Interviewer: What chemical problem does this site pose?

Designer: The target, a DUF6398 domain-containing protein from Bacillales, mixes charged side chains with aromatic rings across helices and loops. A binder has to cover the rings without leaving buried polar groups unpartnered. All the structures and binding outcomes here come from a prediction model, not from measurement.

Interviewer: The target sequence is: MKDPKMLEKKEQLLQLVRGFCQEYLDEDYGQLSCKMVEKLGRKRTVPFMSGKLEIWAAGIIHAIGTINFLFDKSFEPYVSVHDICEYYGAAQSTTSQKSKLLRDMFKMGHFGGEFATQVSEQNNPFNKLISVNGIIVSDDFFEK

The starting nanobody, numbered sequentially rather than by an antibody scheme, is: EVQLVESGGGLVQAGGSLRLSCVASGITVSDHIMAWYRQPPGNERDWVATIDKDEIFYADSVKGRFTVSRDNAKNTLYLQMNSLEPEDTATYYCWDQDNGIWGQGTLVTVSS

Folding the sequences together gives this model.
């Protein structure tokens, strides 16, 4: 039986990440952010049941952004870390800590994993190295 | 708040070596995706190398000659440059990908 409070918090977090992505980013970021929320909600101990949902949302956007070069002005789309933090009312240090936790949890790297955007896949300077070296990022090993 | 300060650049003859340093404040370098870039005179910045935790990646043009390392106690990223060529002449920059922050750069000139 699913916890009604967890389902409520999950829906709120989905709306928070969609809001930023729809306003400042794109559909690709929106889909990836929602995917991460759904994966968090399937864990035995659901992480977003504690702490502020805005901080989780900021961390999710920052985590996905970091591996997709969101903070590099030479890539599109571009937003700053400050823009994310201001939107959610979150401190930059708190956002960075949550982002790092999420990137470790999902083993996020630069190499075309399940949270890579289409634009990042086309423009990532590491794509040539990944193709030549045959490095495959493990997609879906999640402990339940 | 976050600052990256590069040093160690200078004039060196072809075939020589230099070690660049990037001292960070406001972050812990081992926790961030860090990179070296370079900007040859009159050109755009080119990627040189990236370190992400225990993984280090190099551009083809420097592979085998340059080595990235880290000293966590000093919160410092290093670029050891060996077998330098005139084409390596550039301003070298440290980059914190997590924050989108560049250092001020350090000039390396390789003379023939």
């Amino acid at each position: 039986m699913k916890d009604p409070k967890m389902l409520e918090k999950k829906e709120q977090l989905l709306q928070l990440v969609r809001g930023f992505c729809q306003e400042y980013l794109d559909e690709d970021y929106g889909q990836l952010s929602c995917k991460m929320v759904e994966k968090l909600g399937r864990k035995r101990t659901v992480p977003f049941m504690s702490g502020k949902l805005e901080i989780w949302a900021a961390g999710i956007i920052h985590a996905i952004g970091t591996i997709n070069f969101l903070f590099d002005k030479s890539f599109e789309p571009y937003v700053s870390v400050h823009d994310i933090c201001e939107y959610y009312g979150a401190a930059q240090s708190t956002t960075s800590q949550k982002s790092k936790l999420l990137r470790d949890m999902f083993k996020m790297g630069h190499f075309g994993g399940e949270f890579a955007t289409q634009v990042s896949e086309q423009n990532n300077p590491f794509n040539k190295l990944i193709s030549v070296n045959g490095i495959i990022v493990s997609d879906d090993f999640f402990e339940k | 708040e976050v600052q990256l300060v590069e040093s160690g650049g200078g004039l060196v003859q072809a075939g020589g070596s230099l070690r660049l340093s990037c001292v960070a404040s406001g972050i812990t370098v081992s926790d961030h995706i860090m990179a070296w870039y370079r900007q040859p005179p009159g050109n755009e910045r080119d990627w040189v190398a990236t370190i992400d935790k225990d993984e280090i990646f190099y551009a083809d043009s420097v592979k085998g000659r340059f080595t990235v390392s880290r000293d966590n106690a000093k919160n410092t990223l290093y670029l050891q440059m060996n077998s330098l060529e005139p084409e390596d002449t550039a301003t070298y920059y440290c980059w914190d990908q997590d924050n989108g922050i560049w250092g001020q750069g350090t000039l390396v000139t390789v003379s023939s």

How does the mutant H32R/I33V/F57L fare?

Designer: It ranks far worse. In the parent, CDR1's H32 grazes target K100, its neighbour I33 rests on target H110, and CDR2's F57 meets target F111. Arginine might repel the lysine, but the mutant has no reliable pose to check.

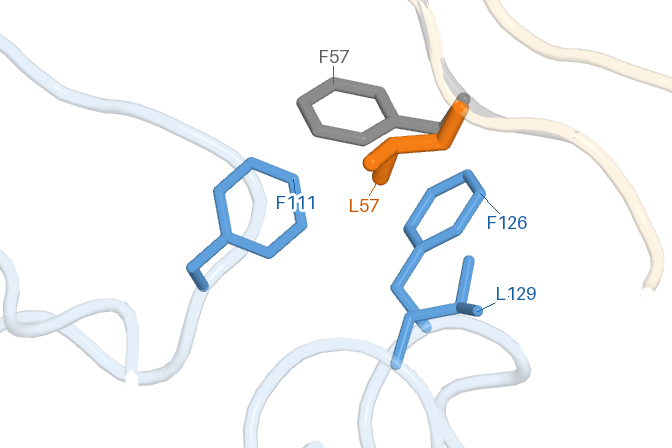
F57L on the parent's pose near target F111, F126 and L129, with the old side chain gray, the new orange and the target blue. These views use one predicted model apiece and draw its polar contacts as dashes; the text counts only contacts that most of the models share.

Interviewer: What about I33V/F57Y/N99D?

Designer: That ranks worse, with an uncertain pose. It trims the side chain against target H110, adds a hydroxyl near target F111 and charges CDR3's hydrogen-bond partner for target Q92. Their effects can't be separated.

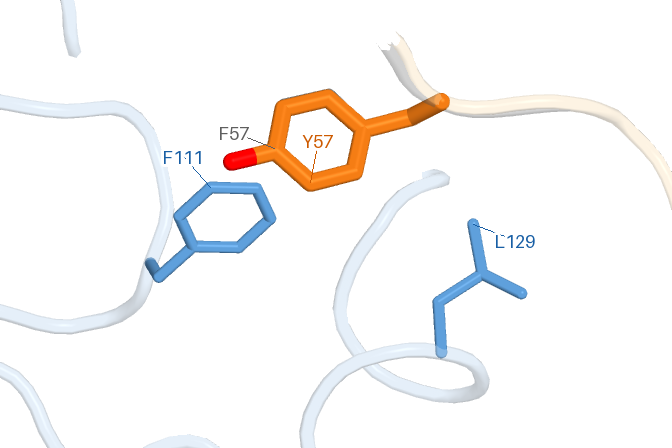
F57Y overlaid on the parent's pose beside target F111 and L129.

Interviewer: And I33T/K53N/Y58V?

Designer: It is predicted to destabilize the complex greatly, and no clear pose emerges. Binder Y58 only brushes target L129, so likelier causes are losing K53's salt bridge from CDR2 to target D104, or putting a smaller, polar residue against target H110.

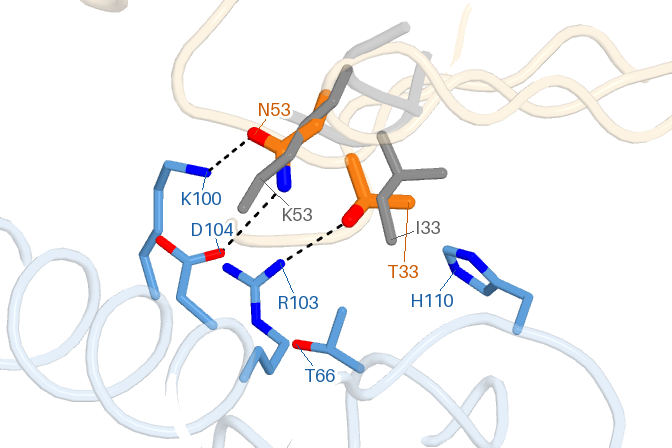
I33T/K53N with target K100, D104 and H110.

Interviewer: What does V29L/Q97F/D98Q do?

Designer: It ranks far worse and can't be placed reliably. Binder V29 has no steady contact, but CDR3's Q97 hydrogen-bonds to the target's T66 backbone and H110, and D98 pairs with target R103. Phenylalanine lacks those bonding groups, and glutamine lacks the charge.

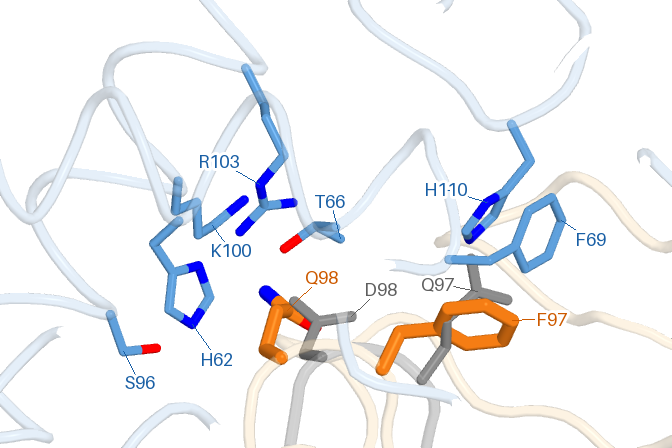
Q97F/D98Q among target H62, T66, F69, R103 and H110.

Interviewer: How about H32Q/Y58S/G100V?

Designer: Also far worse, without a trustworthy pose. These binder positions only skim target K100, L129 and F71 respectively, so contacts explain little. Valine might restrict a CDR3 backbone shape that glycine allows.

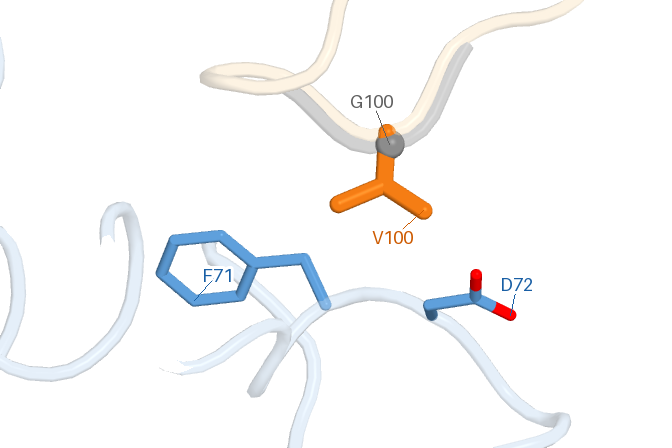
G100V superimposed on the parent's pose near target F71 and D72.

Interviewer: And D31W/D98Y/G100V?

Designer: The prediction is a strongly destabilized complex with no settled pose. Bulky rings replace binder acids beside target K100 and R103, plausibly costing charge attraction, though the glycine changes too.

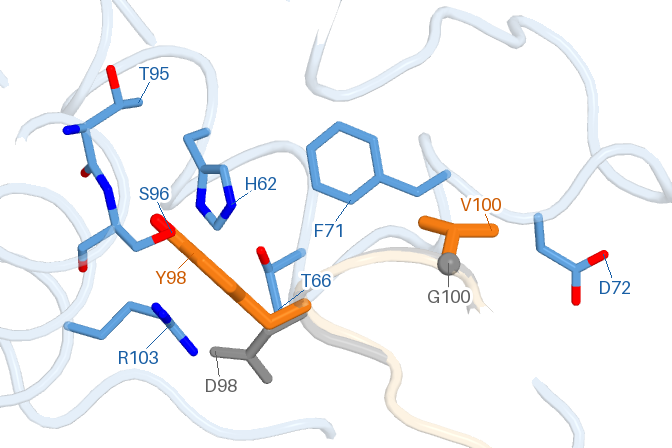
D98Y/G100V on the parent's pose, with target H62, F71 and R103.

Interviewer: Where does V29I/F57L/Q97R land?

Designer: It ranks worse, and its placement is unclear. Binder Q97 lies against target F69 while making its hydrogen bonds, and a longer, charged arginine may not fit. The other mutations could contribute.

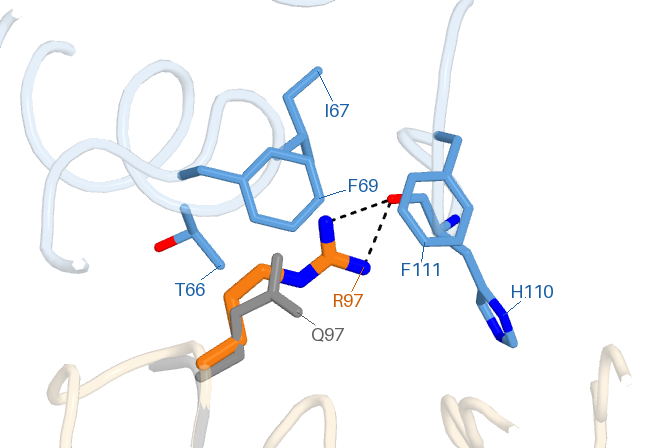
Q97R near target T66, F69 and H110.

Interviewer: What happens with F57Y/Y58W/G100R?

Designer: This mutant ranks worse. All three side chains grow, near target F111, L129 and F71 respectively. Crowding is possible, but there is no dependable pose to show it.

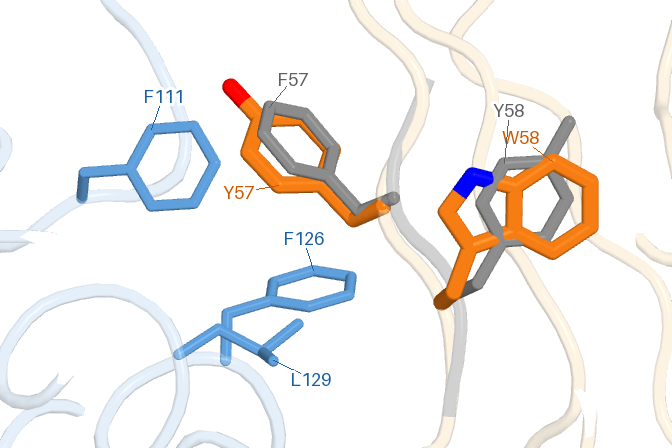
F57Y/Y58W laid over the parent's pose beside target F111, F126 and L129.

Interviewer: And H32N alone?

Designer: It is predicted to stabilize the complex and becomes the parent. Where histidine only grazes target K100, asparagine forms a hydrogen bond. Its compact amide seems well placed to accept one from lysine.

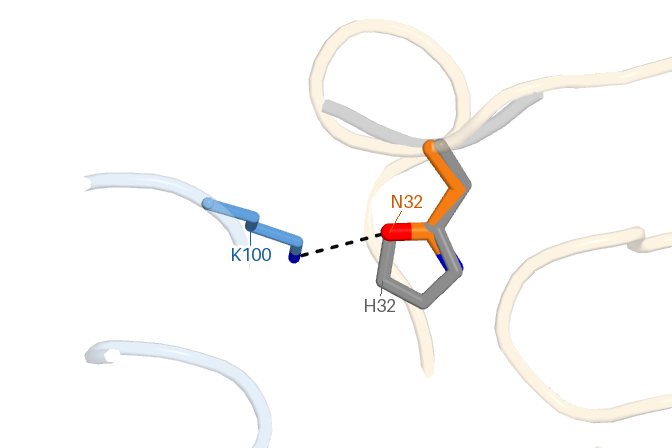
H32N beside target K100.

Interviewer: What about Q97K?

Designer: It ranks far worse and loses any clear pose. The parent's glutamine bonds to the target's T66 backbone and rests on F69. Since this mutation stands alone, I infer that the spot prefers a neutral amide to a flexible positive charge.

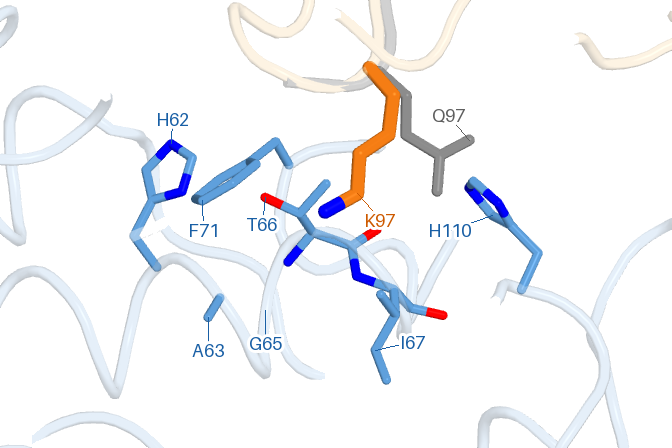
Q97K on the parent's pose near target T66, I67 and H110.

Interviewer: And D52E, in CDR2?

Designer: It ranks about the same and isn't kept. Aspartate brushes target H110. The longer glutamate also reaches G109 and the pose shifts, but contact stays light.

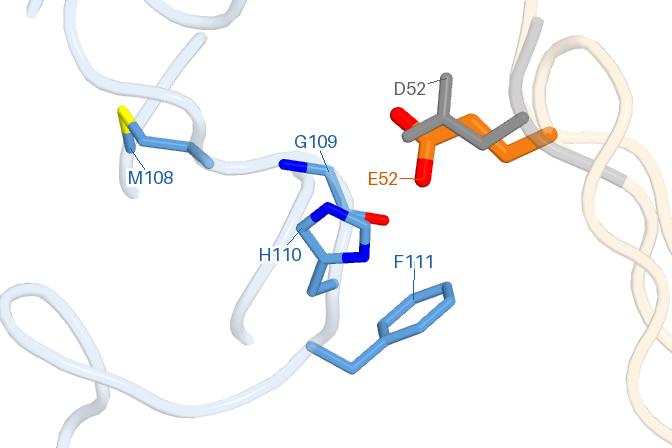
D52E beside target G109 and H110.

Interviewer: How does D31S/D52E/N99G do?

Designer: It ranks far better, giving a new parent. Binder S31 keeps aspartate's packing against target K100 and adds a hydrogen bond. E52 skims target M108, G109 and H110, while G99 gives up the bond to target Q92 and just grazes V81. D52E alone changes little, so the gain probably involves the other mutations or the combination.

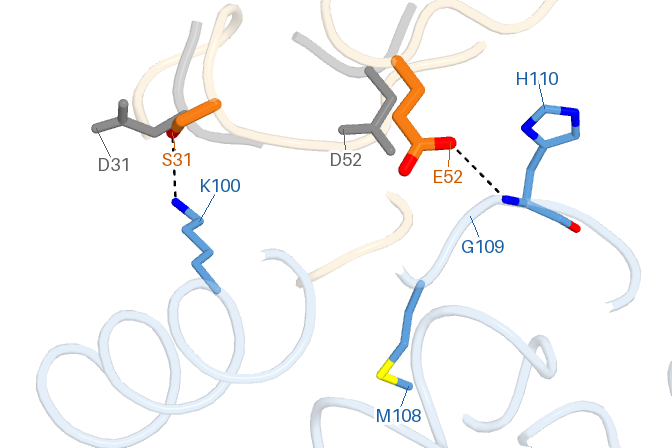
D31S/D52E with target K100, M108, G109 and H110.

Interviewer: What of N32V/T50A/G100S?

Designer: A large destabilization is predicted, with the pose unresolved. Valine can't keep binder N32's bond to target K100, alanine offers less surface than CDR2's T50 against target F126, and serine may constrain CDR3. Any could matter.

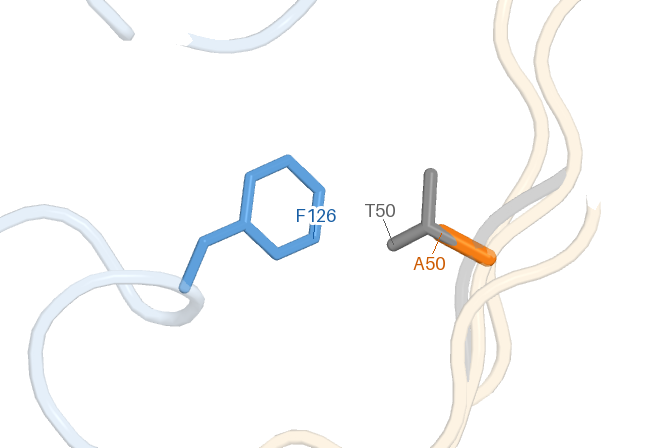
T50A overlaid on the parent's pose near target F126.

Interviewer: And F57L/A59L/D98E?

Designer: It ranks better and is carried forward. Binder E98 retains the backbone hydrogen bond with target H62 and the R103 salt bridge. Apparently through extra reach, it adds a bridge to K100 and packs against T66 and R103. Binder F57 by now only brushes target F126, whereas L57 settles against H110 and K128. L59 makes no steady contact.

Elsewhere, binder T50 meets target H110, E52 meets G109, and Q97 bonds to the H110 backbone, while S31 loses its hold on K100. No single mutation can take the credit.

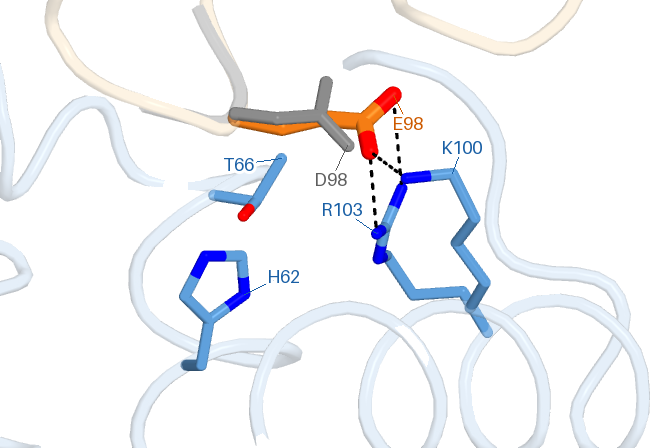
D98E with target H62, T66, K100 and R103.

Interviewer: What does E55K/Y58S/E98A give?

Designer: A far worse ranking and no reliable pose. Binder E55 hardly meets target H110 and Y58 has no steady partner, so I suspect the removal of E98's salt bridges, though the charge reversal may matter.

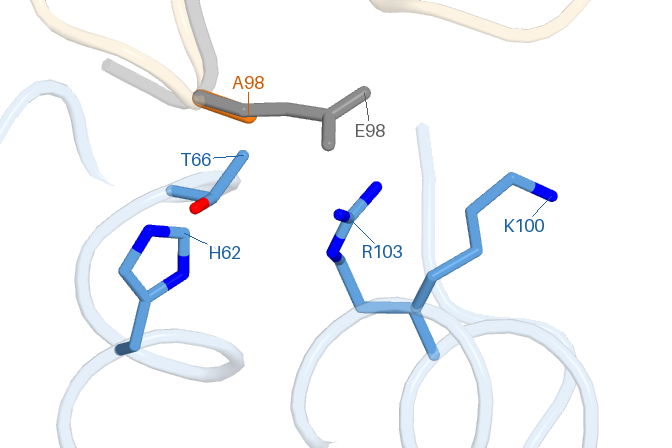
E98A near target H62, T66, K100 and R103.

Interviewer: And S31D/Q97R/E98D?

Designer: It is predicted to destabilize the complex severely, leaving the pose uncertain. Both aspartates are tolerated in the starting design, so suspicion falls on arginine replacing the amide that bonds to the target's T66 and H110 backbone. The shorter acid may also miss target K100.

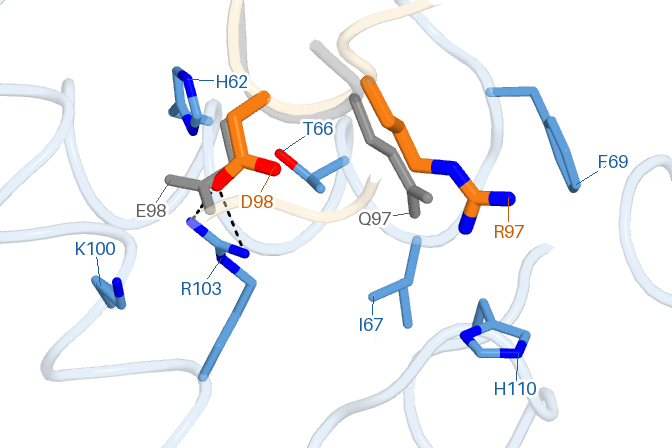
Q97R/E98D among target T66, F69, K100, R103 and H110.

Interviewer: How about S31R/E52T/L57K?

Designer: That ranks far worse, with no convincing placement. It puts positive charges near target K100 and K128, which could repel them, and threonine may be too short to keep binder E52's hydrogen bond to the H110 backbone.

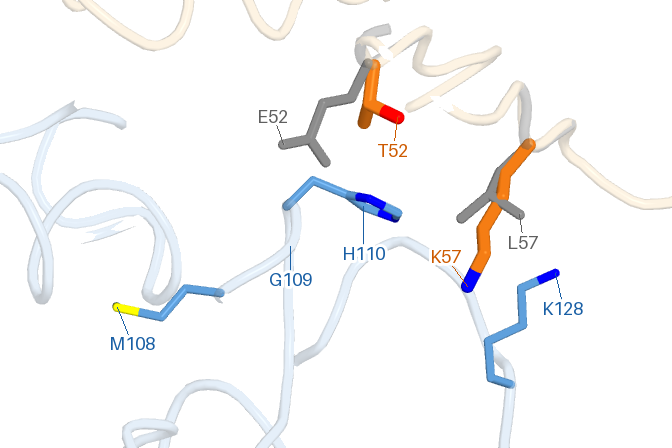
E52T/L57K on the parent's pose near target G109, H110 and K128.

Interviewer: And T50N/Y58F/W95I?

Designer: It ranks far worse and has no clear pose. Binder Y58 lacks steady contacts, but T50 rests on target H110, and CDR3's W95 spans target F69 and D72. Isoleucine probably can't replace that broad ring, though the mutation isn't isolated.

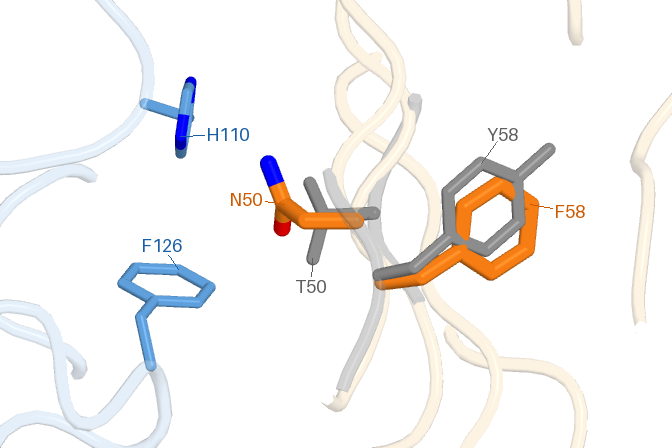
T50N/Y58F superimposed on the parent's pose near target H110 and F126.

Interviewer: Which design comes out best overall?

Designer: The one carrying D31S/H32N/D52E/F57L/A59L/D98E/N99G. It ranks far better than the start and has a confidently predicted interface.

Its sequence is: EVQLVESGGGLVQAGGSLRLSCVASGITVSSNIMAWYRQPPGNERDWVATIEKDEILYLDSVKGRFTVSRDNAKNTLYLQMNSLEPEDTATYYCWDQEGGIWGQGTLVTVSS

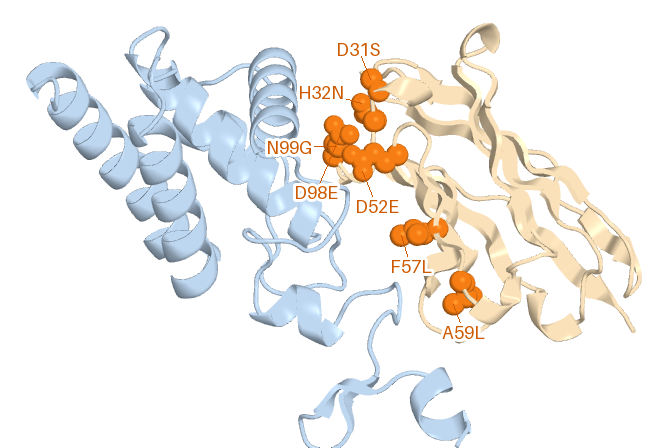
The whole final complex, target pale blue and binder pale orange, with side chains that differ from the start as orange spheres.

Interviewer: So what does this target want from a binder?

Designer: The predictions favor matched polar partners along its helices. Binder E98 supplies a long acid for target K100 and R103, N32 a small amide for K100, and K53 a positive charge for D104. Binder Q97 offers a neutral amide to the target backbone at T66 and H110.

On the loops, they favor close packing: binder I33, T50 and L57 around target H110, with E52 bonding to its backbone. Aromatic rings cover the rest, framework W47 on target P125 and F126, and W95 on F69 and D72.

They disfavor replacing binder Q97, particularly with a positive residue, removing the acid at 98 or the glycine at 100, shrinking I33, and placing positive charges beside the target's lysines. Only H32N and Q97K show a clear effect in isolation, so the remaining preferences are inferred from contacts and combined mutations.